User: The target is pyridoxamine 5'-phosphate oxidase from Desulfuromonadia, possibly one domain of it: MIPERIRQFLEENGCAFVASADGSGQPHLAAGHGLRFSDDEHLLFEAWFCRKTLANVAANPRVALLCVDPACGTGYQLVGEVVAAADTAILNGYVPPLEPRGLPQVQSRLEIRISEVMEFSTIAHSDRSLIPHL
The starting nanobody is: QVQLQESGGGSVQAGGSLRLSCVASGSVSSILWADWYRQAPGKQRELVAGILLSGGTSYGDFVKGRFTISRDNAKNTVYLQMDSLKPEDTAVYYCAALIEDRSGDIGRYWGHGTQVTVSS
How does it sit?

Expert: Every structure and binding effect here is computed, and none is measured. Numbering runs sequentially along each chain, not by an antibody scheme. The nanobody's CDRs cover the target helix spanning R51 to A59 and reach neighboring strands, where binder R108 forms a salt bridge with target D87. Framework residues Y37, R45 and W110 meet the target around I90.

User: The first step is S to F at position 54, in CDR2. What happens?

Expert: The serine hydrogen bonds to the backbone of target A58 and rests against A59. The change is predicted to weaken binding, and no reliable pose emerges. Phenylalanine lacks the hydroxyl and may crowd the helix.

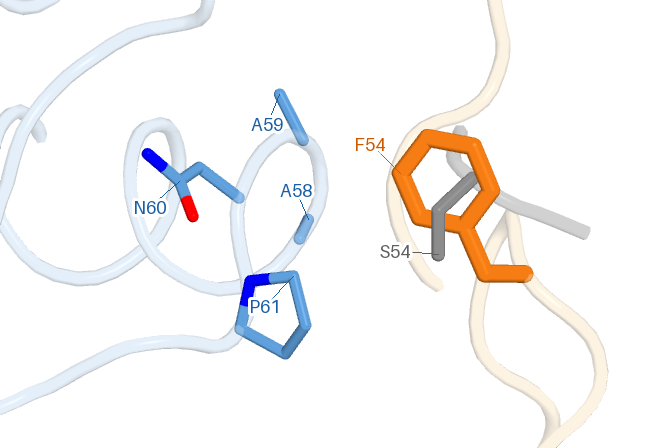
S to F at position 54 near target A58 and A59, with the old side chain gray, the new one orange and target residues blue. These views use one predicted model apiece and draw its polar contacts as dashes; the text follows the consensus of the predictions, so the two can differ.

User: And L to S at position 98, in CDR3?

Expert: The leucine lies against target L54. Serine is predicted to weaken binding, leaving the placement uncertain. It is probably too small and polar to cover that leucine.

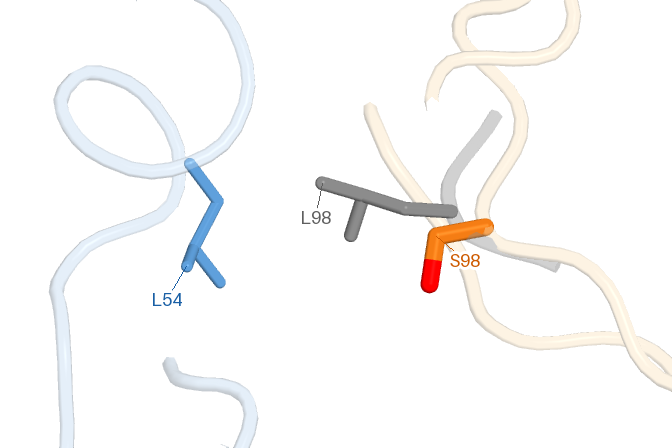
L to S at position 98, with target L54.

User: What about L to M at position 53 with R to K at position 108?

Expert: Binder L53 contacts target A58 and A59, with a backbone hydrogen bond to A58. Binder R108 pairs with target D87 and hydrogen bonds to S108. Together the changes are predicted to weaken binding, with no dependable pose. Lysine keeps the charge but offers fewer hydrogen bonds, though methionine could equally be responsible.

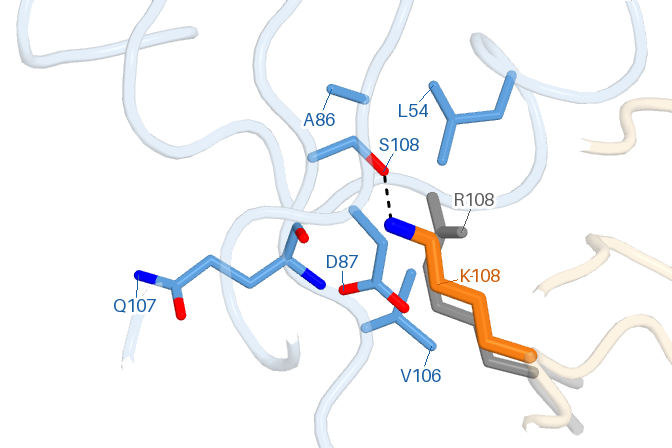
R to K at position 108, with target D87 and S108.

User: L to Y at position 52, in CDR2?

Expert: This leucine only grazes target A58 and V82. Tyrosine is predicted to weaken binding and yields no convincing pose, perhaps because the ring lacks room.

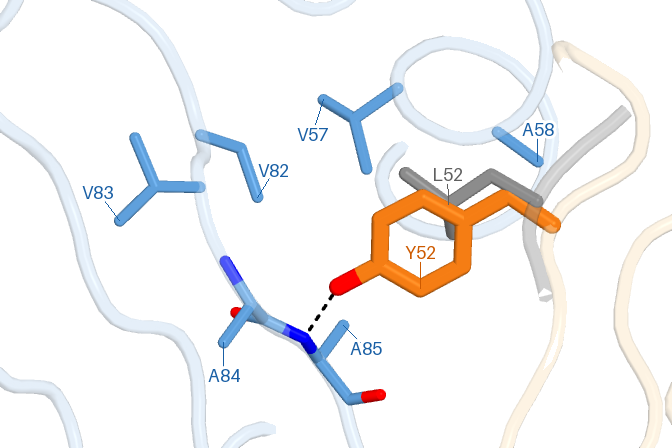
L to Y at position 52, with target A58 and V82.

User: How about S to Y at position 58 with G to D at position 104?

Expert: Binder S58, in CDR2, just brushes target V83 and A84, while G104, in CDR3, has no lasting contact. The pair is predicted to strengthen binding and becomes the baseline. Y58 lies on target A84 and A85 and hydrogen bonds to the A85 backbone. Binder W33 gains contact with target L110, and Y37 with D87. D104 makes no steady contact, so tyrosine is the likelier cause, but neither change is isolated.

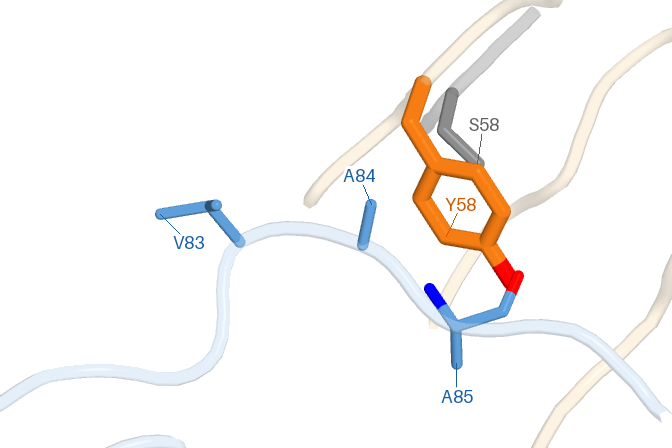
S to Y at position 58, with target V83, A84 and A85.

User: What does L to Y at position 52 do on this baseline?

Expert: Here the leucine lightly touches target V57 and A58. The change is predicted to weaken binding sharply, again without a reliable pose. Crowding remains a plausible reason.

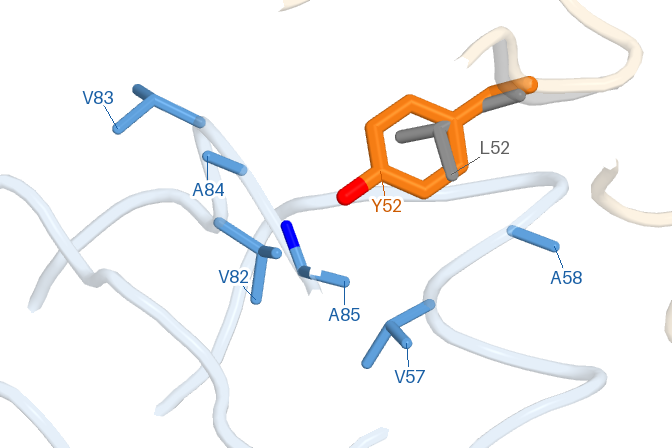
L to Y at position 52, overlaid on the baseline pose, with target V57 and A58.

User: G to I at position 56, in CDR2?

Expert: The glycine has no steady contact with the target. Isoleucine is predicted to strengthen binding and is carried forward. It settles on target P61 and V83, probably covering a nonpolar patch that glycine cannot reach. Binder L53 picks up contact with target A59, while Y37 loses D87.

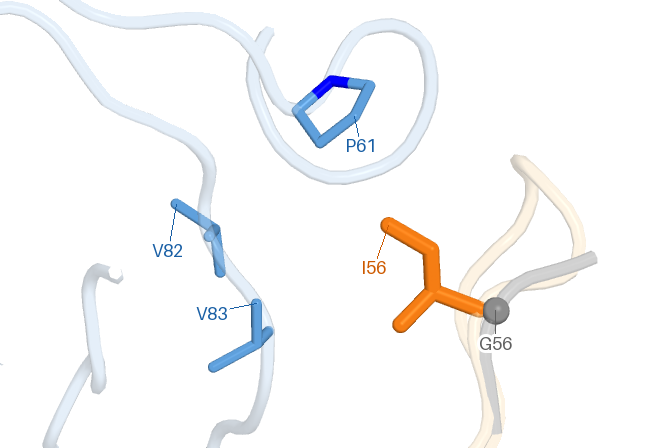
G to I at position 56, with target P61 and V83.

User: R to L at position 108?

Expert: The arginine rests on target D87 and forms the salt bridge. Replacing it is predicted to weaken binding. Leucine still touches D87, and binder W33 gains target S108, but the lost charge pairing likely matters more.

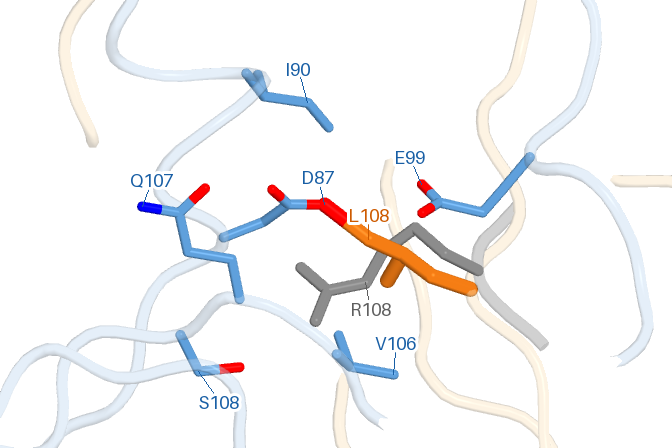
R to L at position 108, with target D87 and S108.

User: L to P at position 32 with T to V at position 57?

Expert: Binder L32, in CDR1, sits on target A55, and T57, in CDR2, skims V83. This combination is predicted to weaken binding greatly. P32 still meets A55, while binder V57 has no steady contact. CDR3 gains contacts with target R51, K52 and A55, but binder R45, L53 and I56 lose target G93, A58 and P61, respectively. Proline may reshape CDR1 and shift the fit, although the two effects cannot be separated.

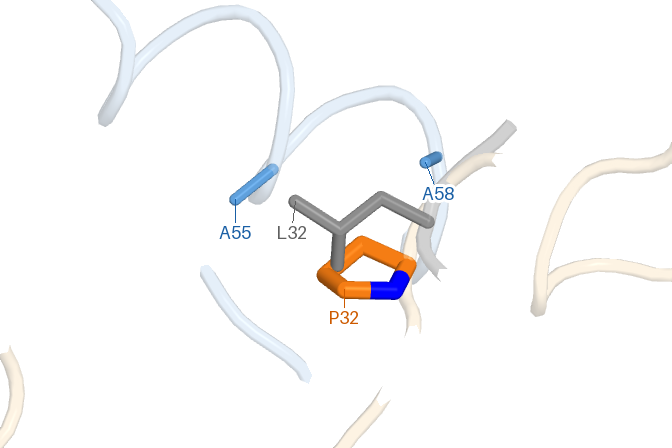
L to P at position 32, with target A55 and A58.

User: Y to I at position 58?

Expert: The tyrosine covers target A84 and A85 and bonds to the A85 backbone. Isoleucine is predicted to weaken binding considerably, with no trustworthy pose. It offers neither a flat ring nor a hydroxyl, and either may matter.

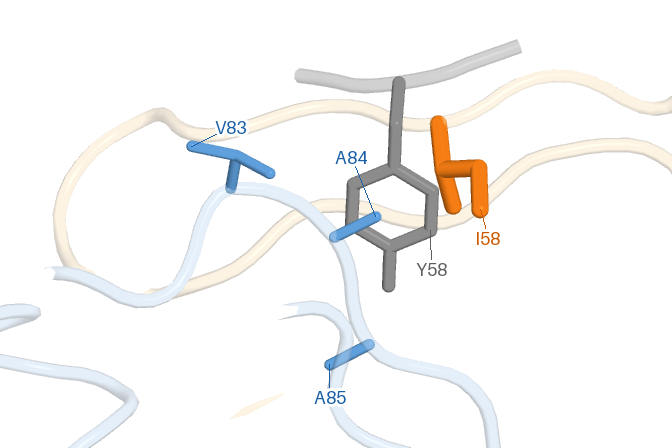
Y to I at position 58, with target A84 and A85.

User: And Y to R at position 58?

Expert: This replaces the same ring on target A84 and A85. It is predicted to weaken binding by a wide margin, and the placement is unresolved. Arginine can donate hydrogen bonds, but a flexible, charged chain probably suits these alanines poorly.

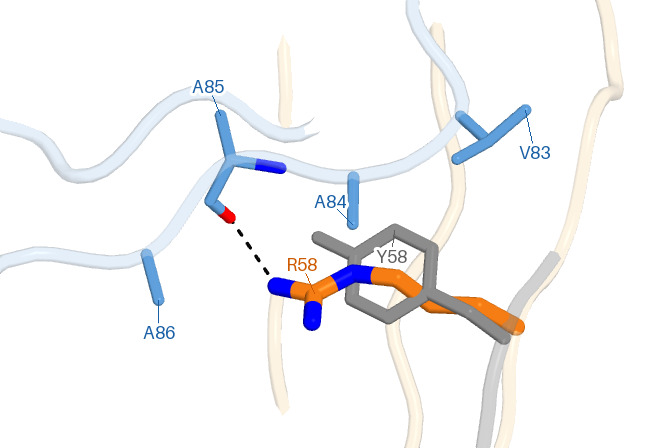
Y to R at position 58, with target A84 and A85.

User: D to V at position 35, in CDR1?

Expert: The aspartate makes only glancing contact with target A85. Valine is predicted to strengthen binding and joins the baseline. Its contact is just as faint, so the contacts do not explain the gain. Removing a charge beside a nonpolar surface may help.

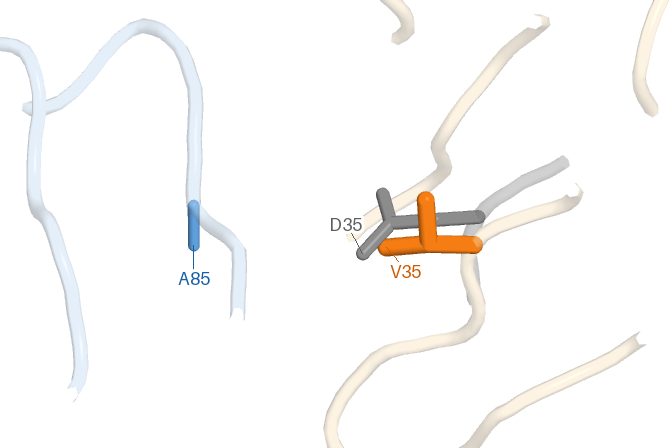
D to V at position 35, with target A85.

User: W to L at position 33, also in CDR1?

Expert: The tryptophan spans target L54, A85, S108 and L110. The swap is predicted to weaken binding substantially. Leucine retains only A85, and seems too small to bridge helix and strands.

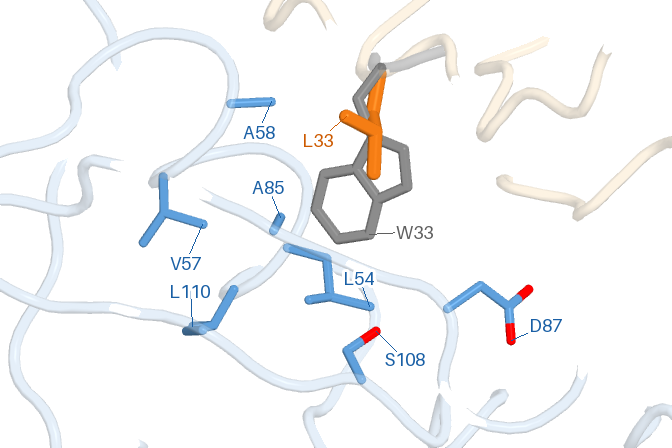
W to L at position 33, with target L54, A85, S108 and L110.

User: L to R at position 32 with I to Q at position 106?

Expert: Binder L32 now lies on target A55 and A58, and I106, in CDR3, leans on R51. Jointly the changes are predicted to weaken binding severely, and no clear pose results. Both make a nonpolar contact residue polar, and the new arginine might repel target R51, but their shares are unknown.

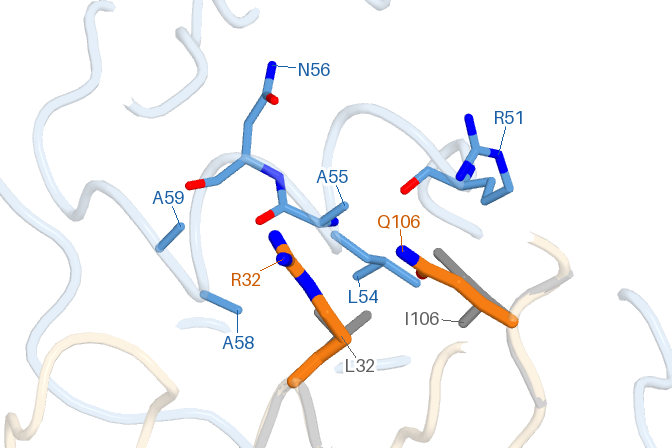
L to R at position 32 and I to Q at position 106, overlaid on the baseline pose, with target R51, A55 and A58.

User: R to L at position 108 with Y to R at position 109?

Expert: Binder R108 holds its salt bridge to target D87, bonds to S108 and touches V106. Binder Y109 has no stable contact. The pair is predicted to weaken binding markedly, with no credible pose. Losing the salt bridge probably contributes, and an arginine next door does not appear to replace it.

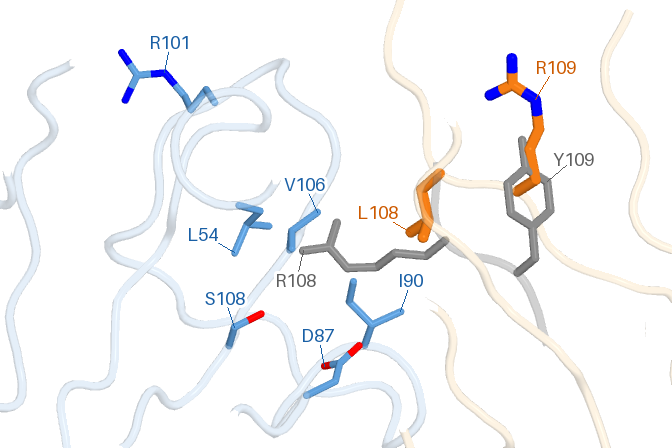
R to L at position 108 and Y to R at position 109, with target D87, V106 and S108.

User: L to I at position 52?

Expert: The leucine brushes target V57, A58, V82 and A85. Even this conservative change is predicted to weaken binding. Isoleucine packs against A58 and A84, but binder L53 loses its backbone bond to target A58, and S54 loses contact with A59. Like tyrosine, it may be the wrong shape to keep CDR2 seated.

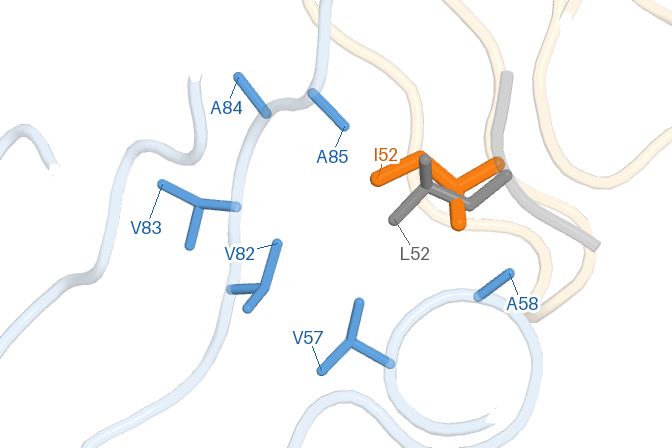
L to I at position 52, with target A58 and A84.

User: Y to L at position 58?

Expert: Again the outgoing tyrosine lies on target A84 and A85, bonded to the backbone. Leucine is predicted to weaken binding heavily and gives no settled pose. As with isoleucine, nonpolar bulk alone seems insufficient.

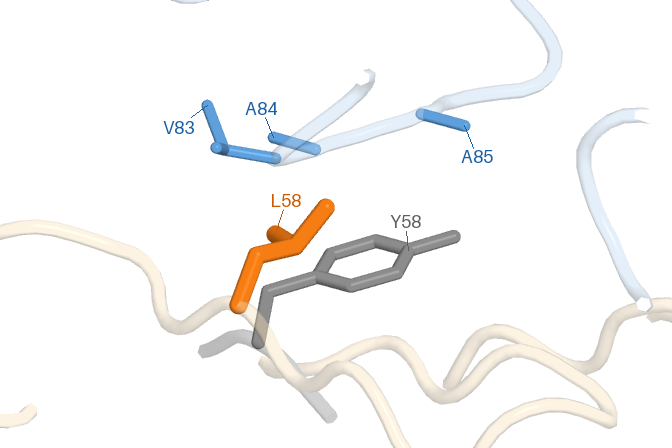
Y to L at position 58, with target A84 and A85.

User: Which design comes out best?

Expert: The one carrying V35, I56, Y58 and D104. It is predicted to bind far more strongly than the start, with moderate confidence in the modelled interface.
Its sequence is: QVQLQESGGGSVQAGGSLRLSCVASGSVSSILWAVWYRQAPGKQRELVAGILLSGITYYGDFVKGRFTISRDNAKNTVYLQMDSLKPEDTAVYYCAALIEDRSDDIGRYWGHGTQVTVSS

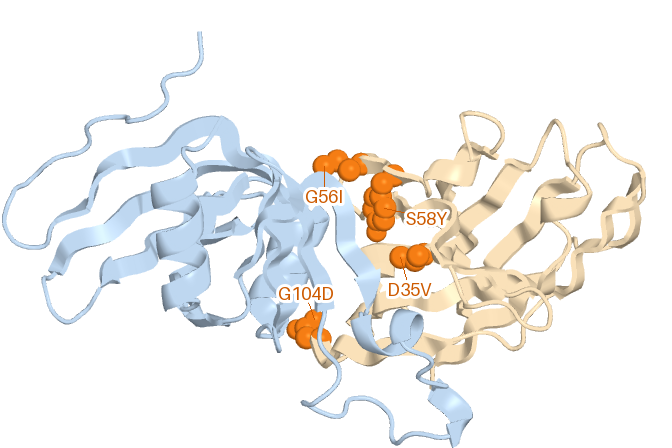
The final complex, with the target pale blue, the binder pale orange and side chains that differ from the start as orange spheres.

User: What does this target want from a binder?

Expert: The predictions favor well-fitted nonpolar side chains with a few precise polar links. On the binder, that means tryptophan at 33 bridging helix and strands, leucine at 98 on target L54, isoleucine at 56 on target P61 and V83, and tyrosine at 58 over target A84 and A85. They also favor serine at 54 bonding to target A58, arginine at 108 pairing with target D87, leucine at 52, and valine over aspartate at 35.

Binder L32, L53 and I106 line the helix but are changed only in pairs, and the framework contacts around target I90 go untested. The predictions argue against rings at binder positions 52 and 54, smaller side chains at 33 and 98, giving up the tyrosine at 58, and removing the charge at 108.